Researcher: The target is an Arc family DNA-binding protein from the Pseudomonas syringae group: MSRTDPQFNLRIPETLRDMVAASAKEHGRSATAEILARLEISFANDEITGRDLLPADRALALAELSKRDLGEQLKNEINRSIIISARGGHTRTSVSLSDYELANLPPERLRFLDDITRNLEALGYEVSLNGFDRMLIDFSSPAS

The starting design is a 75-residue minibinder: SKELKKKIEKLLKEAEKEFSKEDMENMRKIGEMLLMGEAIRTAKRILKNFMKQASPKVKKLYEEVMEEVDKEEAQ

Predicted complex (target, then binder):
Amino acid sequence: MSRTDPQFNLRIPETLRDMVAASAKEHGRSATAEILARLEISFANDEITGRDLLPADRALALAELSKRDLGEQLKNEINRSIIISARGGHTRTSVSLSDYELANLPPERLRFLDDITRNLEALGYEVSLNGFDRMLIDFSSPAS
Amino acid sequence: SKELKKKIEKLLKEAEKEFSKEDMENMRKIGEMLLMGEAIRTAKRILKNFMKQASPKVKKLYEEVMEEVDKEEAQ
């Protein structure tokens, strides 16, 4: 945080402060850095689920964050894609994977895909993959 | 694993005759994943999707690869 950045003062409940402190320790960063990261993620998520165009600096921050947490970012993208499609009255959706450049990752870095696709099927979705570039998710006839 | 490698190489050689260069790059990556035993469920899903439009000859080789993969998974 730069000294020229504006300051913003908050009162926060003790239990929330403790949660932030615990999460910051787990991530190896200050409480301030933890709050900033969570706010950046929250606003980036709103931009993705909304209809407003995403500013370039927000897109860069999301890209850097996504490289650290590929599994979490893909889960979020999948959930957003499902929600957007359902709001539009559709029973299937398609998620682009090309931004993750999965084919360039070594095989051991791809295990999270097994977990994600297994979880989706357990939740009642039908899942297929078109190469490493696109995931197709169908919820027209849930398994249960 | 030596048997699996042989079957994968045979599959890829035949698939090269009917799939694009981009698809073949993906299939070679899938073969690598299967041989290393990494992300096997993902590899199976992607390969199954490619095989939907494959010739009967390529599909037969695919089935032989999957039998060998399933045998190694059971171990």

Where do they meet?

Modeller: The binder's second and third helices, and the loop between them, cover a target helix running through Pro107, Leu110, Asp114 and Glu121, and the neighbouring Leu129 and Phe132. Residues numbered above 100 here are the target's; the rest are the binder's. All structures and shifts in binding are computed, with no measurement to confirm them. Each mutant is compared with the best design so far, the reference.

Researcher: What do E22D, M33V and T42I do? Glu22 sits near the like-charged Asp133, Met33 contacts Pro107, Leu110 and Phe132, and Thr42 hydrogen-bonds to Asp114.

Modeller: The modelled interface deteriorates sharply. Asp22 makes no steady contact, Val33 reaches only Pro107, and Ile42 has no hydroxyl to offer. The backbone bonds from residues 40 to 42 to Asp114 vanish. Lost packing and bonding probably both matter.

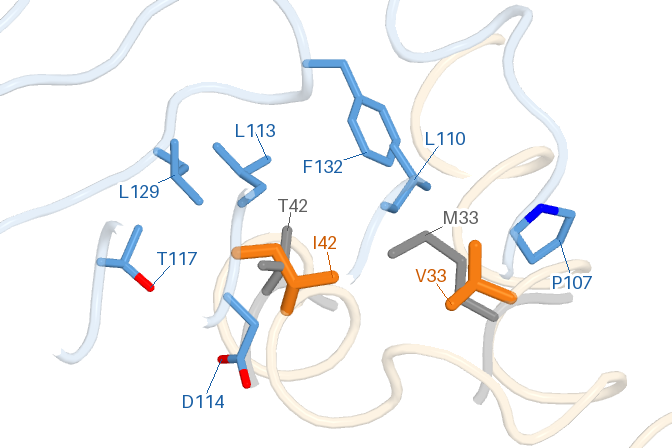
T42I and M33V are shown near Pro107, Leu110 and Asp114, with old side chains gray, new ones orange and target residues blue. Here and below, any dashes link polar atoms that lie close in one sampled model; a bond that most other predictions lack is treated as absent in the text.

Researcher: And N26D? Asn26 rests on Phe132.

Modeller: Predicted affinity is about the same, so the reference stays. Asp26 keeps that contact and lies near Asp133 while Glu22 no longer does, perhaps trading one repulsion for another.

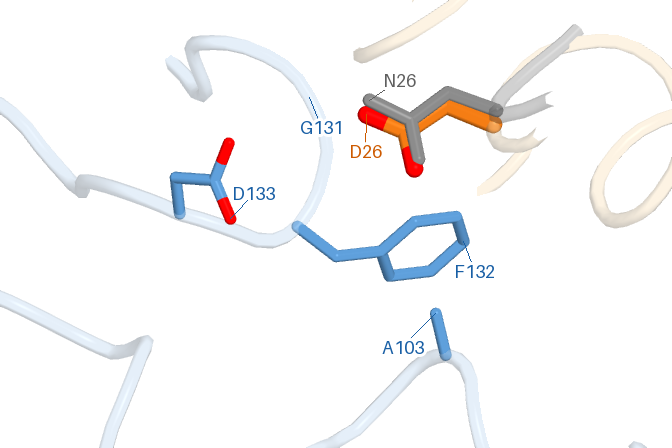
N26D is shown beside Phe132 and Asp133.

Researcher: What about E22K, A39L and R45F? Glu22 is near Asp133, Ala39 touches Leu110, and Arg45 bonds to Thr117 and Glu121.

Modeller: This is expected to be a much weaker binder. Lys22 pairs with Asp133, Leu39 adds Arg111, and Phe45 spreads over Val127 to Leu129. But the Glu121 salt bridge goes and Met33 leaves Leu110 and Phe132, so the added bulk may disturb the fit.

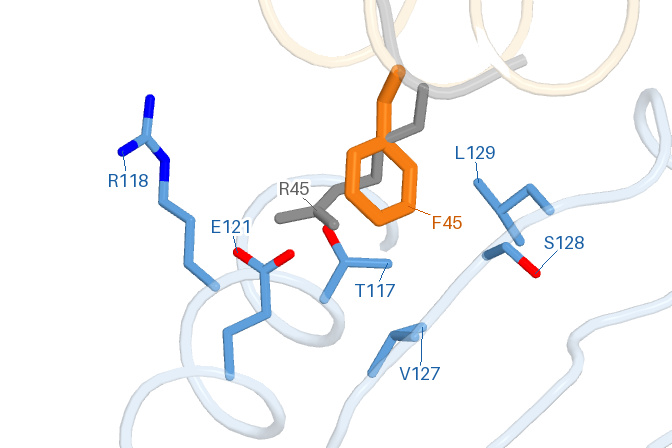
R45F is shown with Thr117, Glu121 and Leu129.

Researcher: E38K, I40T and T42Q? Glu38 forms a salt bridge with Arg111, while Ile40 and Thr42 bond to Asp114.

Modeller: Predicted affinity is far lower, and the binder cannot be placed reliably. Lysine facing Arg111 and a longer residue at 42 are plausible causes, though neither is isolated.

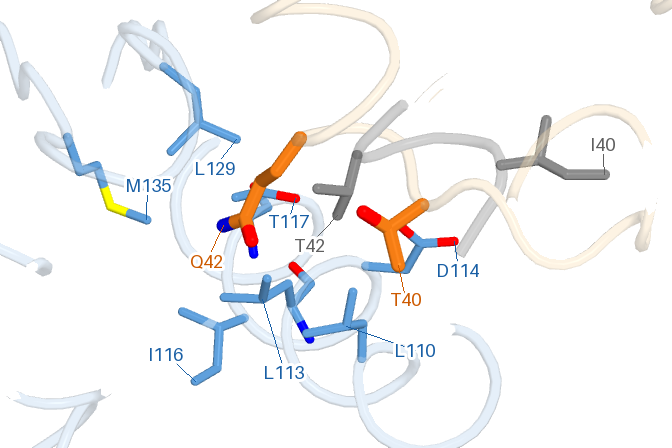
T42Q and I40T are overlaid on the reference pose near Leu113 and Asp114.

Researcher: Suppose N26D comes with R41Y. Asn26 touches Phe132; Arg41 lies against Asp114 and the like-charged Arg118.

Modeller: The modelled interface improves, and both edits enter the reference. Tyr41 keeps the backbone bond to Asp114, lies along Thr117 and Arg118, and hydrogen-bonds to Glu121. Asp26 bonds to the Phe132 backbone, and Thr42 gains bonds to Leu113 and Thr117. Since N26D alone was neutral, tyrosine probably drives the gain, although the two may cooperate.

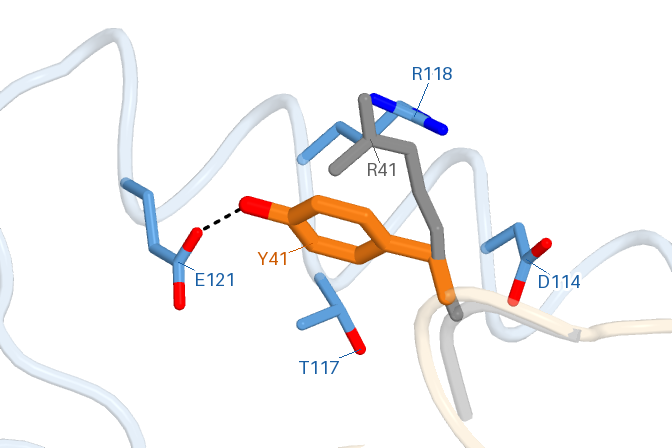
R41Y is shown with Asp114, Thr117, Arg118 and Glu121.

Researcher: What of I40F? Ile40 meets Asp114 only through its backbone.

Modeller: Predicted affinity is lower. Phe40 keeps that bond and adds nothing, so the contacts leave the drop unexplained.

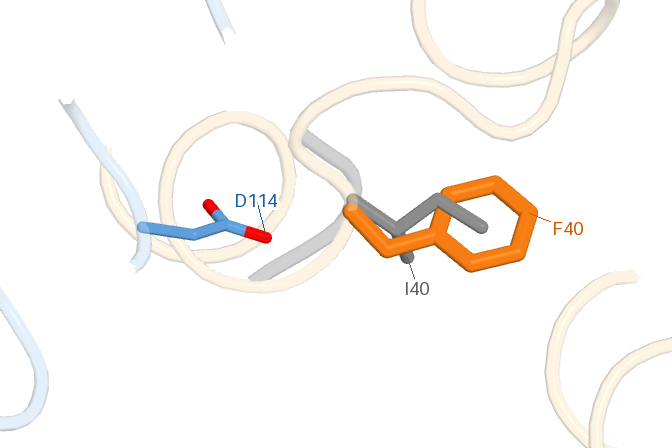
I40F is shown beside Asp114.

Researcher: K29I with E32W? Lys29 hydrogen-bonds to the backbone of Ala103 and Leu105, and Glu32 grazes Pro107.

Modeller: The modelled interface deteriorates greatly. Trp32 rests on Pro107 and Ile29 still touches Ala103 and Phe132, but the hydrogen bonds are gone. The lysine's amine probably suits those backbone carbonyls as no hydrocarbon can.

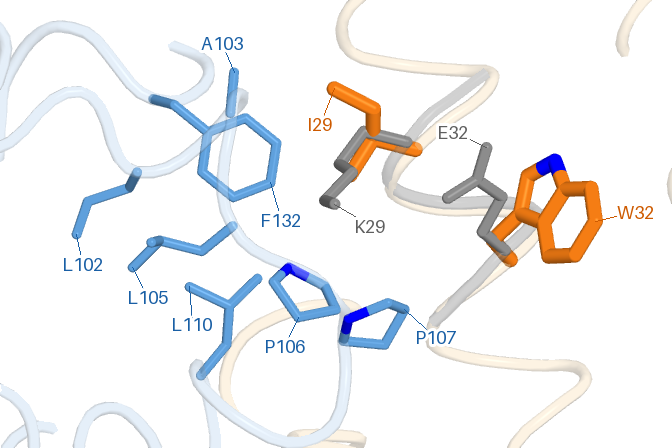
K29I and E32W are shown near Ala103, Leu105 and Pro107.

Researcher: How do M33R and I46L fare? Met33 covers Pro107, Leu110 and Phe132; Ile46 covers Leu129, Gly131 and Phe132.

Modeller: A far weaker binder is expected, with no dependable pose. Burying a charge in this hydrophobic patch is a likely cost, though leucine's different shape may contribute.

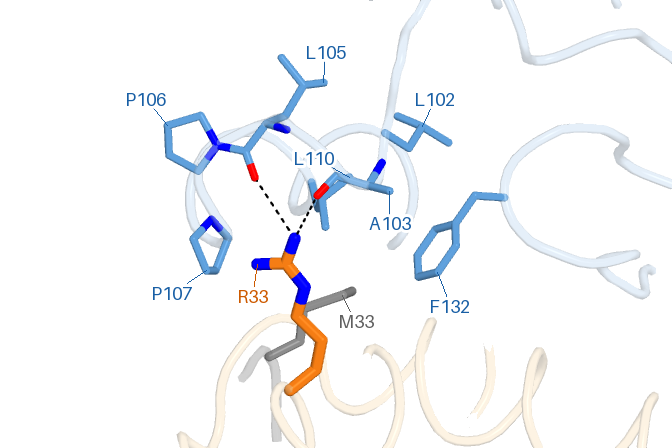
M33R is shown with Pro107, Leu110 and Phe132.

Researcher: And A39K, R45Y and F50T? Ala39 touches Leu110, Arg45 pairs with Glu121, and Phe50 lies on Gly131.

Modeller: Predicted affinity is much lower, and the placement is again uncertain. Lysine may crowd Leu110, and threonine may leave Gly131 uncovered, but the effects cannot be separated.

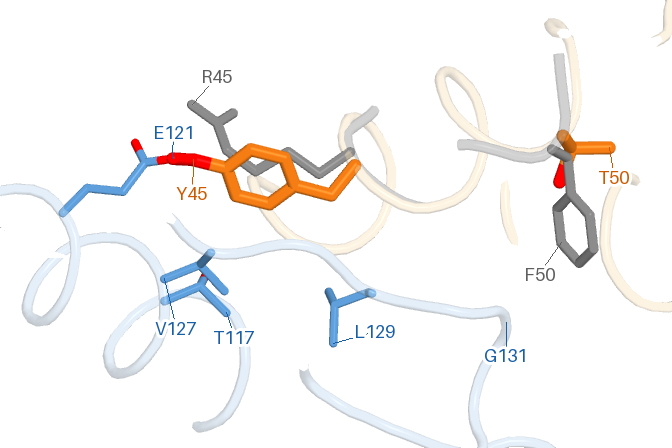
R45Y and F50T are shown near Glu121, Leu129 and Gly131.

Researcher: What happens with E32K, E38R and A39S? Glu32 brushes Pro107, Glu38 pairs with Arg111, and Ala39 meets Leu110.

Modeller: The modelled interface deteriorates markedly. Ser39 gains a bond to the Pro107 backbone, but Lys32 has no lasting contact and Arg38 keeps only Pro107. Reversing the charge opposite Arg111 is a likely contributor.

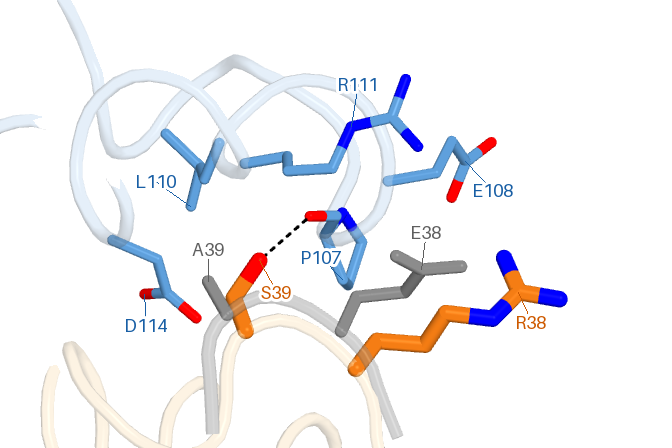
E38R and A39S are shown with Pro107, Leu110 and Arg111.

Researcher: D26E, I40E and N49D? Asp26 and Asn49 bond to the backbone of Phe132 and Leu129 respectively, and Ile40's backbone bonds to Asp114.

Modeller: This mutant is expected to be a weaker binder. Glu26 and Glu40 preserve those bonds, but Asp49 loses its own, plausibly because aspartate lacks the amide donor. Extra negative charge near the target's acids may also hurt.

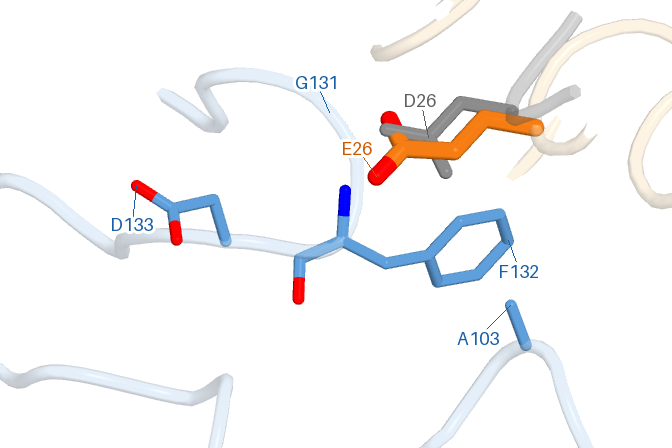
D26E is shown beside Phe132 and Asp133.

Researcher: What about E32P, I40N and F50H? The old residues skim Pro107, bond to Asp114 and cover Gly131, respectively.

Modeller: Predicted affinity is far lower. Asn40 keeps the backbone bond, while His50 hardly reaches Gly131. Pro32 still skims Pro107, but proline may distort the second helix.

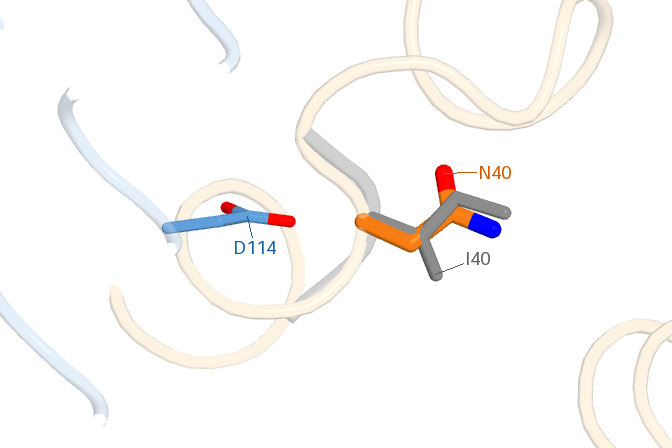
I40N is shown beside Asp114.

Researcher: And D26Y alone? Asp26 bonds to Phe132, close to Asp133.

Modeller: The modelled interface rates about the same, and the reference stays. Tyr26 touches Ala103, Gly131 and Phe132 and bonds to Asp133, but the bond to the Phe132 backbone goes, as does Thr42's to Thr117. Gains and losses may cancel.

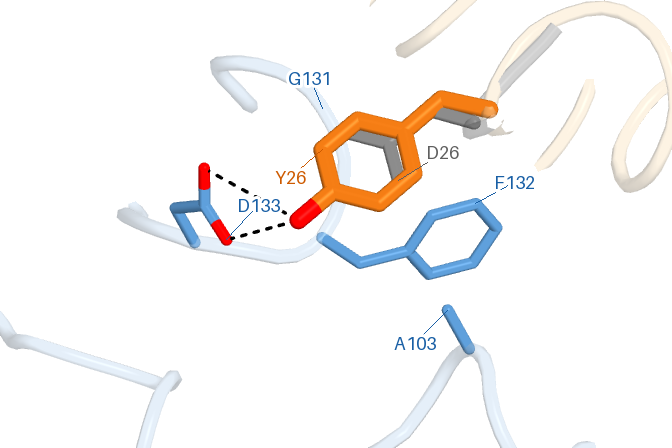
D26Y is shown with Ala103, Gly131, Phe132 and Asp133.

Researcher: I40A? Ile40 offers Asp114 its backbone bond.

Modeller: Predicted affinity is essentially unchanged, so Ile40 stays. Alanine makes the same bond, suggesting the side chain adds little, although phenylalanine showed that not every replacement is harmless.

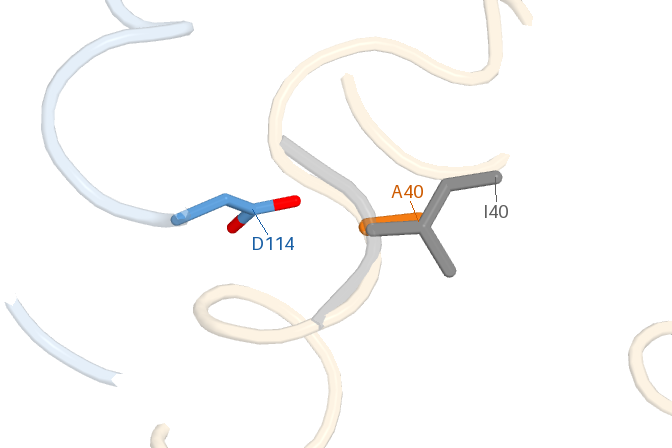
I40A is shown beside Asp114.

Researcher: K29M, T42F and N49Q? Lys29 bonds to Ala103 and Leu105, Thr42 to Leu113, Asp114 and Thr117, and Asn49 to Leu129.

Modeller: A much weaker binder is expected. Met29 touches Pro107 and Phe132, Phe42 reaches Phe132, and Gln49 rests on Leu129. All lose their side-chain hydrogen bonds, which packing apparently cannot replace.

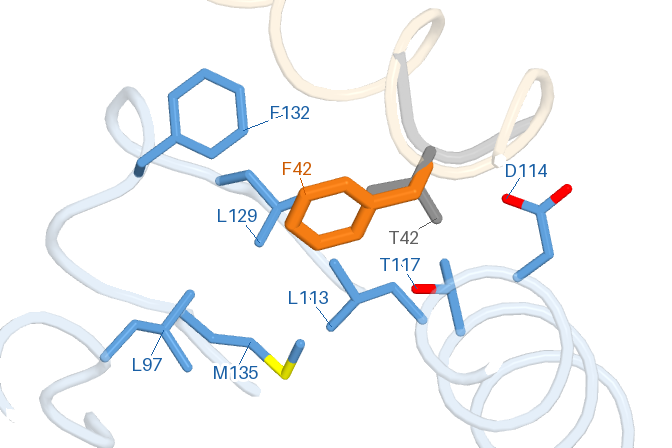
T42F is shown among Leu113, Asp114, Leu129 and Phe132.

Researcher: What does R45L do? Arg45 holds a salt bridge with Glu121.

Modeller: Predicted affinity is higher, and Leu45 joins the reference. It settles on Thr117 and Leu129, which arginine no longer covered once Tyr41 arrived. That snug nonpolar contact probably outweighs an exposed salt bridge, especially with Tyr41 already engaging Glu121.

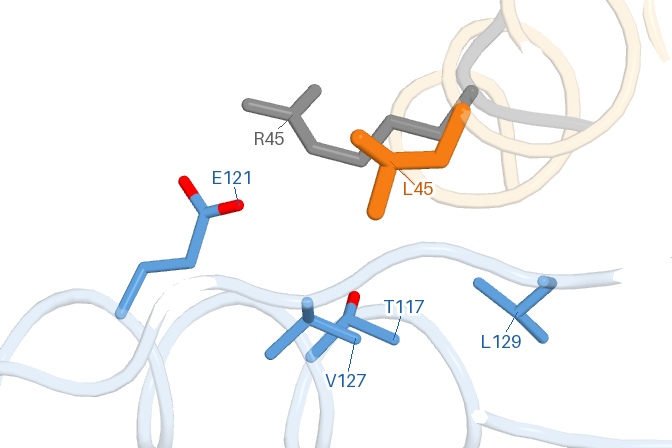
R45L is shown with Thr117, Glu121 and Leu129.

Researcher: I40L, I46K and F50I? Ile40 bonds to Asp114, Ile46 covers Leu129, Gly131 and Phe132, and Phe50 sits on Gly131.

Modeller: The modelled interface deteriorates severely, and the binder docks differently. Lys46 bonds to the backbone of Ala103 and Leu105, Leu40 loses its bond to Asp114, and Ile50 has no steady partner. The charge at 46 may be seeking a more polar setting.

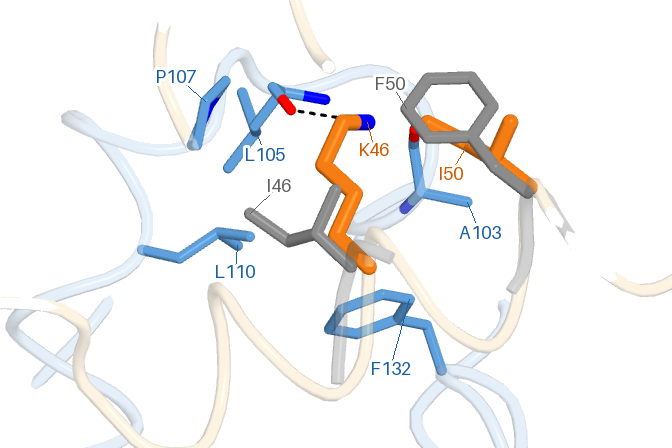
I46K and F50I are shown near Ala103, Leu105 and Phe132, with the old binder overlaid on the new pose.

Researcher: And E22K, M36Q and Y41K? Glu22 has no steady contact, Met36 touches Pro107, and Tyr41 bonds to Glu121 and Asp114.

Modeller: This is expected to be a stronger binder, and all three edits are kept. Lys22 pairs with Asp133, Gln36 stays on Pro107, and Lys41 forms a salt bridge with Glu121 while keeping the Asp114 bond. Complementary charge is a likely reason, though no edit is isolated, and E22K also appeared in a much poorer mutant.

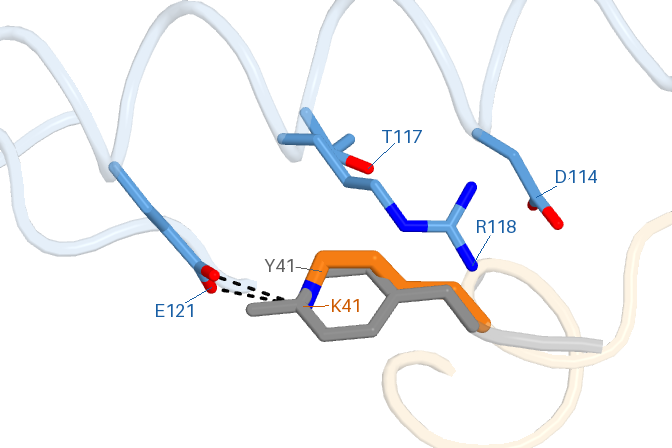
Y41K is shown with Asp114, Thr117, Arg118 and Glu121.

Researcher: Which design is best overall?

Modeller: That one, carrying E22K, N26D, M36Q, R41K and R45L relative to the start. Its modelled interface is confident and its predicted affinity far higher: SKELKKKIEKLLKEAEKEFSKKDMEDMRKIGEMLLQGEAIKTAKLILKNFMKQASPKVKKLYEEVMEEVDKEEAQ

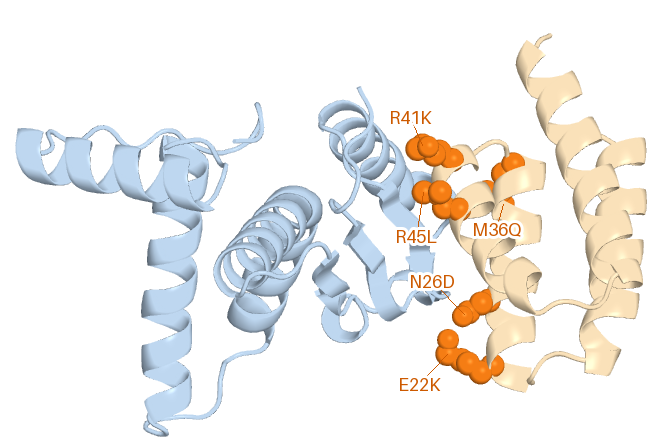
The whole complex is shown with the target pale blue, the binder pale orange and the changed side chains as orange spheres.

Researcher: So what does this target want from a binder?

Modeller: The predictions favor a hydrophobic centre: Ile30, Met33 and Ile46 around Phe132, a small Ala39 on Leu110, Leu45 on Thr117 and Leu129, and Phe50 over Gly131. Around it they favor hydrogen bonds from Lys29 to the Ala103 and Leu105 backbone, from Asn49 to Leu129, and from Thr42 and the backbone of 40 to 42 to Asp114. At the rim, they favor opposite charges: Glu38 for Arg111, Lys22 for Asp133, and lysine at 41 for Glu121, where tyrosine's hydrogen bond also serves. Position 26 is tolerant, and 40 accepts isoleucine or alanine.

They disfavor phenylalanine at 40, charges at 33 or 46, a positive residue at 38, proline at 32, and giving up the hydrogen bonds at 29, 42 or 49. Apart from the first, those warnings come from combined edits, so each is an inference.